Designing a Minibinder for General Stress Protein 26

The target is a putative stress protein, general stress protein 26, from Alphaproteobacteria. Its binding site spans strands, helices and loops, mixing hydrophobic and charged side chains. All structures and binding effects described here are computed, not measured.

Target sequence, possibly one domain of the protein: MAAPTKETIAEAMRELDICMMTTTGDGGWMVSRPMSNNAQVDWDGDNWFFSRPDTRKMRDIQRDPRVTLDFEGDGTWITIRGEAKVHTDAELMREHWTPDIETWFGGDLDPDKVRLIQVEAVEAEIYGRDEGIVKMS

Starting binder, 82 residues long: SSFYFDWDELKQHPELVLLVDPEHLKKFLEAMLRFVARVHGLSPEKVQEFQDMINEAIELFKQGDEKGVEVVKEIIELLESQ

Predicted complex (target, then binder):
């Protein structure tokens, strides 16, 4: 049985458009919430999310950038262990801004009202149809 | 045609569900239910109660009935209280 590759993860993630994002909360307690994943873009080691600046997840990430993303569906589970980077650059935001995101945030991109979160995978683990660990660095 | 969700935003602005794809909303709520059920050990009966509420909200949205927003608010509050 061949070890999974980055492409194994990307192919499996293509059909998984919801994940649980886990951050480190106050006092070291882990907190999780569902997040939409852009399943229309092939995973390349990064997952991208928009968030308002005054949310718990943003405070947690600013304090501790380590996050976990967990995906599951159709007998497949993927865990991404990554580090979050928060971007405020409008040009980069525009590259990731979609009609669905525009609808959710109620209008055209306003770089002061949103933040762009890049979760850079350190490690991806897959279970189910494929099994194993892919180290990114 | 998928739709962007953020749980923190949904808690503050549940009316936003009116602007989104009901099937994506269903997956989103079901993901949270699975998480809560695992972490807090919900009985199969309790899980089914939540699933029924999710199905009700989705049916209301497919009919264009804004009462679905109140059902989603209740789902969020109950899941957060577990």
């Amino acid at each position: 049985m061949a070890a999974p590759t980055k492409e194994t993860i990307a192919e499996a993630m293509r059909e998984l458009d919801i994940c649980m994002m886990t951050t480190t909360g106050d006092g070291g307690w882990m907190v999780s919430r569902p997040m939409s994943n852009n399943a229309q873009v092939d995973w390349d080691g990064d997952n991208w999310f928009f968030s308002r600046p005054d949310t718990r997840k943003m405070r947690d990430i600013q304090r501790d950038p380590r996050v976990t993303l967990d995906f599951e569906g159709d007998g497949t589970w993927i865990t991404i262990r990554g580090e979050a980077k928060v971007h405020t650059d409008a040009e980069l935001m525009r590259e990731h801004w979609t009609p669905d995101i525009e609808t959710w945030f109620g209008g055209d991109l306003d770089p002061d009202k949103v933040r762009l979160i890049q979760v850079e995978a350190v490690e991806a683990e897959i279970y189910g149809r494929d099994e194993g660990i892919v180290k990114m660095s | 045609s998928s739709f962007y969700f953020d749980w923190d935003e949904l808690k503050q602005h549940p009316e936003l569900v009116l602007l989104v794809d009901p099937e994506h909303l269903k997956k989103f709520l079901e993901a949270m239910l699975r998480f809560v059920a695992r972490v807090h050990g919900l009985s199969p009966e309790k899980v089914q109660e939540f699933q029924d509420m999710i199905n009700e909200a989705i049916e209301l949205f497919k009919q264009g009935d804004e009462k679905g927003v109140e059902v989603v608010k209740e789902i969020i509050e109950l899941l957060e209280s577990q």

Each trial alters the template, the best design so far, and is judged against it.

Binder D8, in the first helix, touches target T55 and forms a salt bridge with target K57. What does D8→Q do? The predicted effect is negative, and the template stays. The variant cannot be placed reliably, but the starting design may depend on that charge pair.

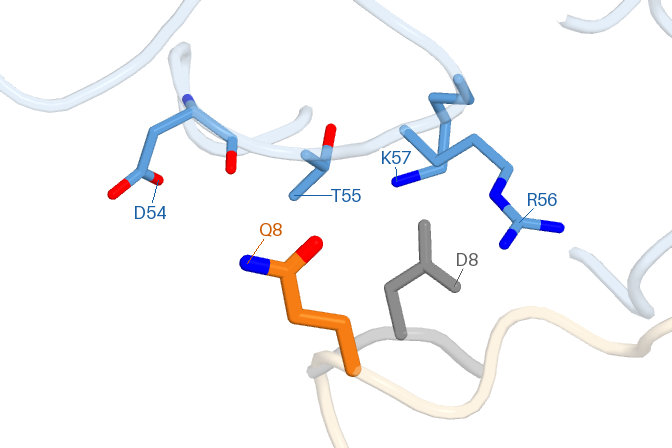
D8→Q laid onto the template's pose near target T55 and K57, with the old side chain gray, the new one orange and target residues blue. Dashes in these pictures mark polar contacts in a single prediction; the description keeps to bonds found in a majority of the models.

Binder Y4, in the opening loop, hydrogen-bonds to the backbone of target F50 and lies against target F50, I101, W104 and F105. Does removing its hydroxyl with Y4→F matter? Predicted affinity is about the same, so Y4 stays. The ring now meets target M35, F49, F50 and F105, where hydrophobic contact may offset the lost bond.

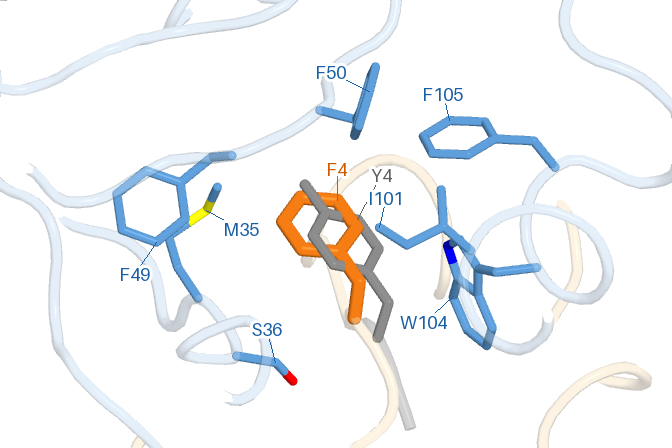
Y4→F among target M35, F49, F50 and F105.

Binder D6, in the same loop, pairs with target K57 and touches target M35, while binder F35, in the third helix, rests on target M20 and S32. How do D6→W and F35→A fare together? The variant is a poorer predicted binder. It has no dependable modelled position, and this trial cannot separate the changes.

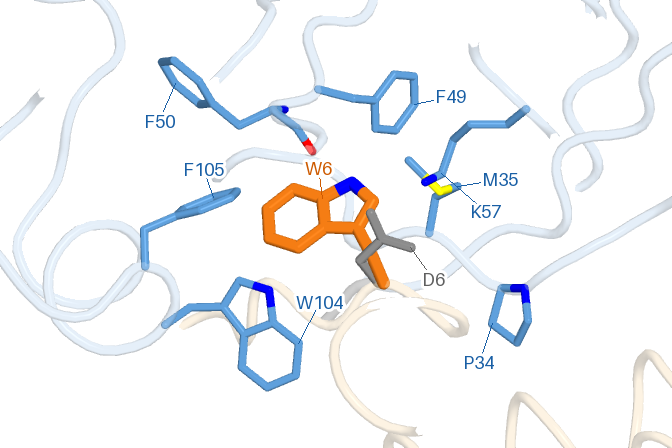
D6→W near target M35, K57 and W104.

What about D6→W alone, replacing the acid beside target K57? Predicted affinity is again lower, so this change suffices for a loss. Placement remains uncertain, but tryptophan cannot form the salt bridge and may be too bulky here.

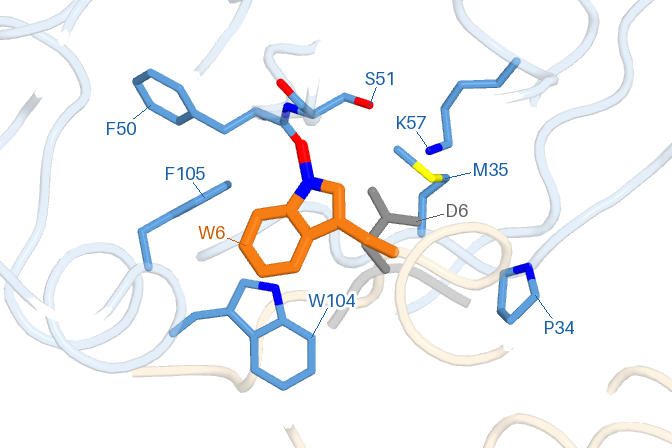
D6→W beside target M35, F50 and K57.

Binder F3, also in the loop, contributes only a backbone hydrogen bond to target S36. What follows from F3→K? The predicted gain is large, and this becomes the template. K3 keeps that bond, touches target D100 and bonds to it through the binder's backbone. Binder S2 also reaches target D100 and T103, although binder F5 loses a backbone bond to target S36 and binder D6 leaves target M35. The loop seems to settle toward the target helix, perhaps helped by lysine's positive charge near an acid.

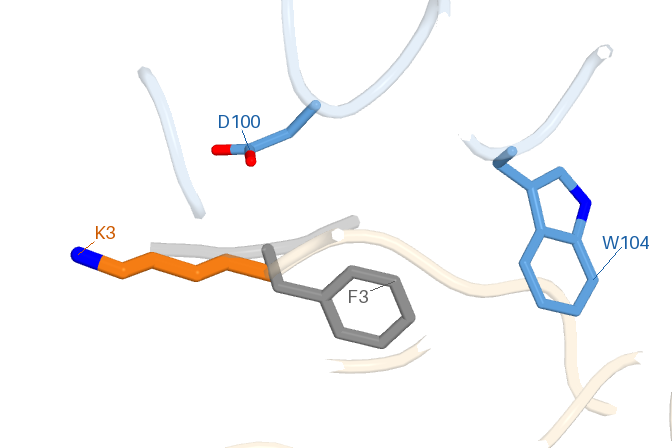
F3→K with target D100 and W104.

Binder W7, in the first helix, lies against target R33 and P34. How does W7→Q compare? It is predicted to destabilize the complex greatly. No trustworthy arrangement emerges, but a broad ring probably covers arginine and proline in a way that a slim, polar glutamine cannot.

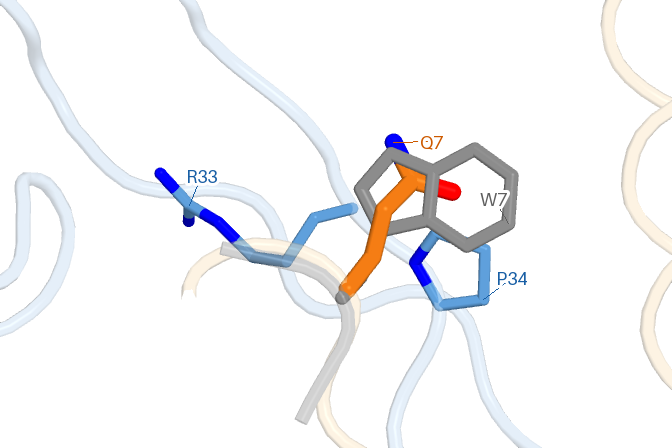
W7→Q next to target R33 and P34.

Binder S2 hydrogen-bonds to the backbone of target D100 and touches target D100 and T103, while binder F35 still rests on target M20 and S32. What happens with S2→I plus F35→H? The predicted effect is positive, and both enter the template. I2 gives up the hydrogen bond but spreads across target D100, T103 and W104, and H35 keeps the old ring's partners. Added hydrophobic contact at W104 is a plausible reason, though neither change can be credited alone.

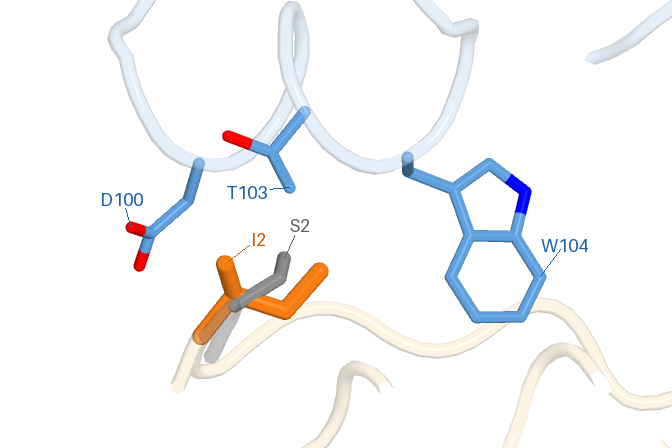
S2→I alongside target D100, T103 and W104.

Binder D6 now pairs with target K57 and touches target W104. In the third helix, binder K27 pairs with target D17 and touches target I18. What comes of D6→R with K27→Y? A large predicted loss follows, with no reliable placement. Neither salt bridge can survive, and arginine may repel target K57, but each change's share is unknown.

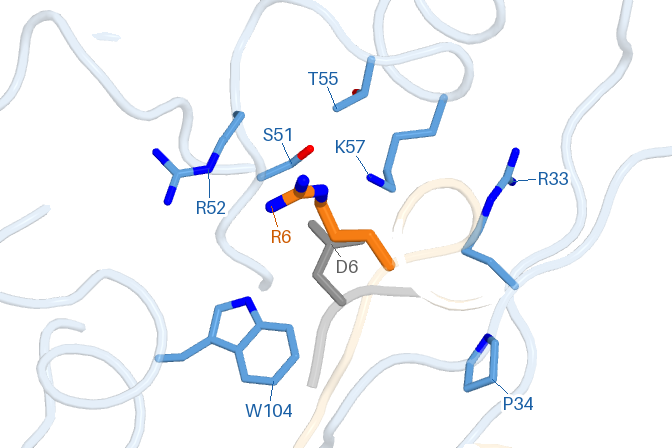
D6→R near target R52, K57 and W104.

Binder E9, in the first helix, forms a salt bridge with target R52 and a hydrogen bond with target W104. Binder L19, in the second helix, contacts target T103. Where do E9→F and L19→K lead? Together they give a poorer predicted binder. F9 still lies against both partners but without the polar bonds, and K19 only grazes target T103. Either difference could be responsible.

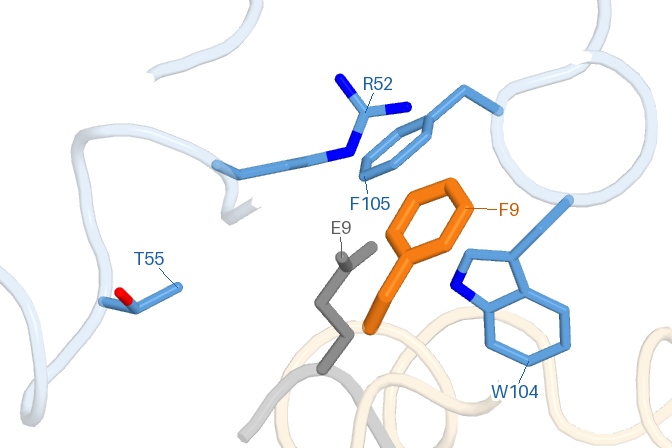
E9→F with target R52 and W104.

And what if only the leucine against target T103 is replaced, with L19→E? Predicted affinity is lower. E19 keeps the contact, so proximity alone does not explain the result. This spot may prefer a nonpolar side chain, since partly burying a charge is costly.

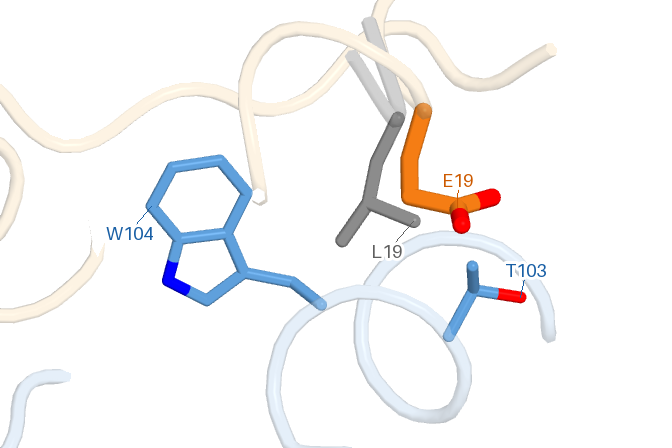
L19→E beside target T103 and W104.

Binder I2 covers target D100, T103 and W104. What is the effect of I2→E? The predicted effect is strongly negative. E2 retains only target T103, and binder D8 loses a salt bridge to target R33. Repulsion from the acidic target D100 and lost cover over target W104 are likely causes.

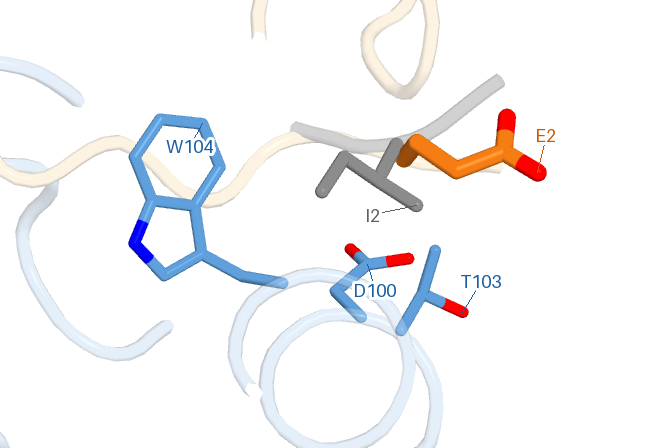
I2→E near target D100, T103 and W104.

Binder F5, in the loop, touches target W104 and bonds through its backbone to target S36. What does trimming it with F5→A do? Predicted affinity is far higher, making this the template. Alanine keeps both interactions, binder L10 gains contact with target W104, and binder H24 gains a hydrogen bond to target D17. The smaller side chain may let its neighbors seat better.

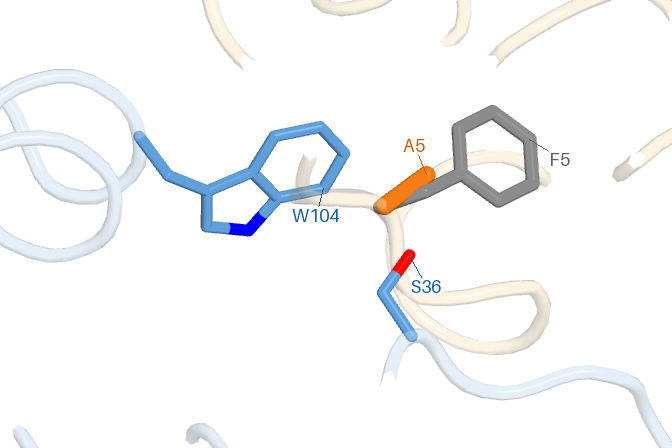
F5→A with target S36 and W104.

In this template, binder D8 touches target T55 and holds target K57 by a salt bridge and a hydrogen bond to its backbone. How does D8→A turn out? Predicted binding is essentially unchanged, and D8 stays. A8 makes no lasting target contact, while binder Y4 picks up target F105. Set beside the first trial, this suggests that the acid's value depends on the surrounding design.

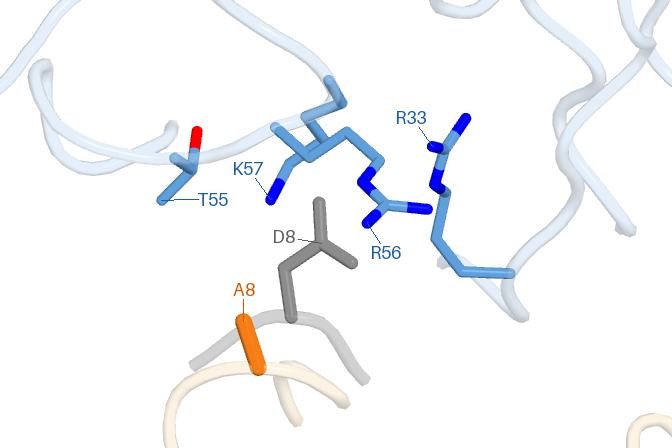
D8→A near target T55, R56 and K57.

Binder A5 has its backbone bond to target S36 and its contact with target W104. What if it grows, with A5→W? The result is a much poorer predicted binder. W5 reaches target I18, P34, M35, S36 and W104, but binder Y4 leaves target S36 and binder H24 loses its bond to target D17. Bulk here probably displaces neighboring interactions, so touching more of the target need not help.

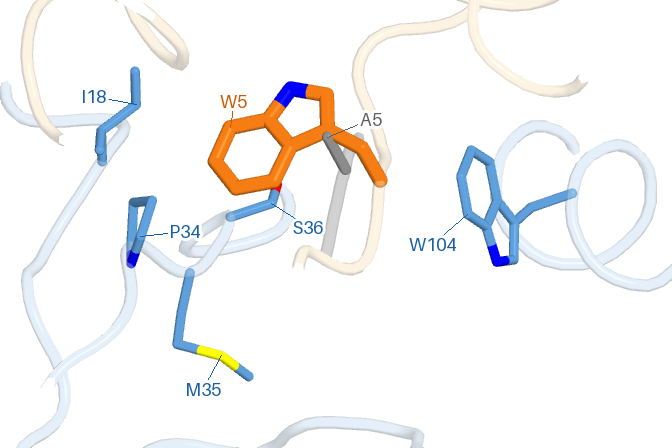
A5→W among target I18, P34, M35, S36 and W104.

Binder F28, in the third helix, sits on target I18, P34 and M35, and binder D8 still engages target T55 and K57. What do D8→Q and F28→M do together? Predicted affinity holds about level, and the template stays. Q8 touches target T55 and bonds to the backbone of target R56, while M28 keeps target I18 and P34. Both may be adequate substitutes, though opposing effects could cancel.

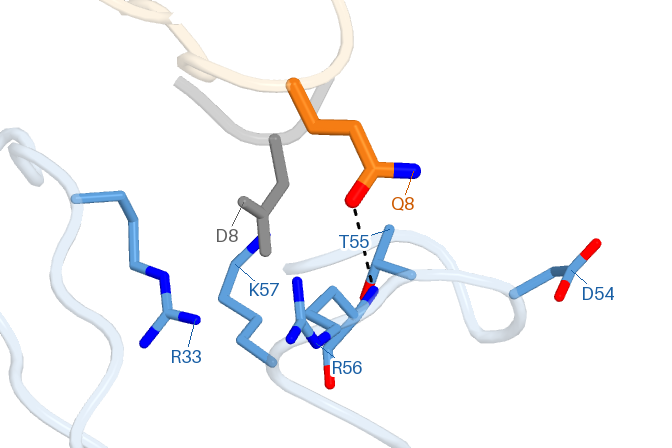
D8→Q beside target T55, R56 and K57.

Binder Y4 now contacts target S36, I101 and W104 and bonds to the backbone of target F50. Binder L16, in the second helix, touches target W104. How does Y4→P with L16→A fare? The pair is predicted to destabilize the complex severely. P4 meets target D100, I101 and W104 without tyrosine's bond, and A16 still reaches target W104. Binder K3 and E9 lose their hydrogen bonds to target D100 and W104, respectively. Proline may distort the loop, but the smaller side chain at 16 could also contribute.

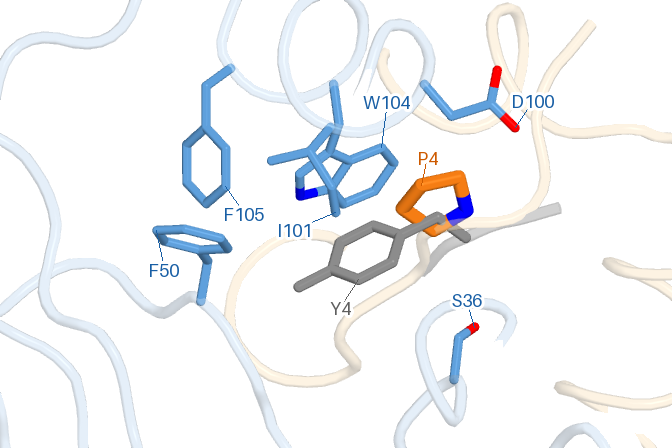
Y4→P near target F50, D100, I101 and W104.

What about Y4→F, at the ring bonded to target F50, combined with F28→I, over target I18, P34 and M35? The predicted effect is roughly neutral, and neither is kept. F4 contacts target S36, I101, W104 and F105, and I28 retains target I18 and P34. As before, the hydroxyl appears dispensable, and position 28 seems to accept other hydrophobic shapes.

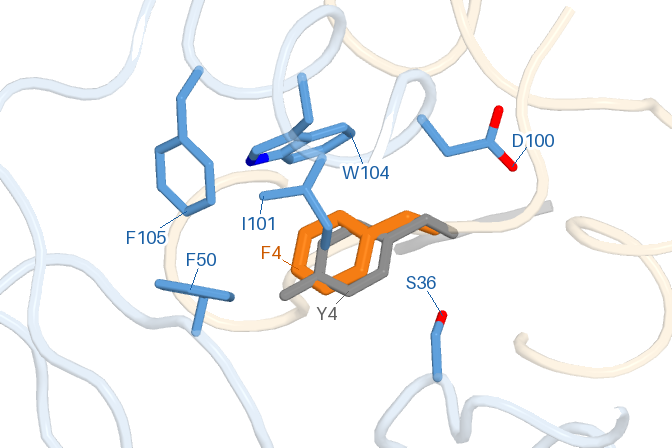
Y4→F among target S36, I101, W104 and F105.

The best design carries S2→I, F3→K, F5→A and F35→H. It is a far better predicted binder than the start, and its interface is modelled with confidence.

Its sequence: SIKYADWDELKQHPELVLLVDPEHLKKFLEAMLRHVARVHGLSPEKVQEFQDMINEAIELFKQGDEKGVEVVKEIIELLESQ

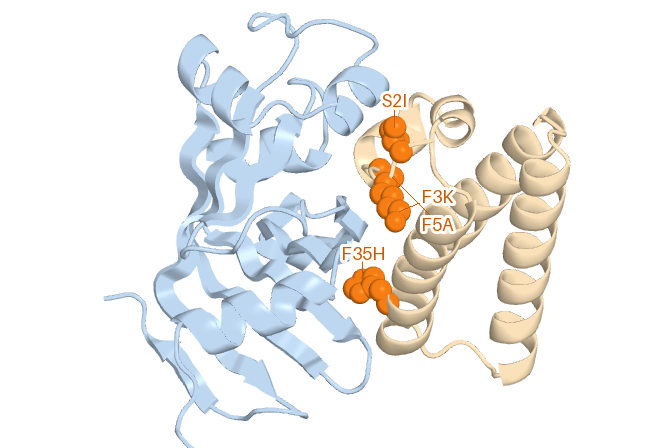
The whole final complex, with the target pale blue, the binder pale orange and side chains that differ from the start as orange spheres.

The predictions favor a binder whose opening loop fits between target S36 and the helical surface at target D100, T103 and W104. In the binder, that means isoleucine rather than an acid at 2, lysine rather than phenylalanine at 3, tyrosine or phenylalanine at 4, and a small side chain at 5. They also favor binder W7 against target R33 and P34, an acid at binder 6 facing target K57, and leucine at binder 19 beside target T103. Binder E9 and K27 supply matching charges for target R52 and D17, though they are tested only in paired changes.

Binder positions 8 and 28 look more tolerant in the best design, and histidine is accommodated at 35. The predictions argue against large rings at 5, tryptophan at 6, glutamine at 7, glutamate at 2 or 19, and proline at 4 combined with alanine at 16.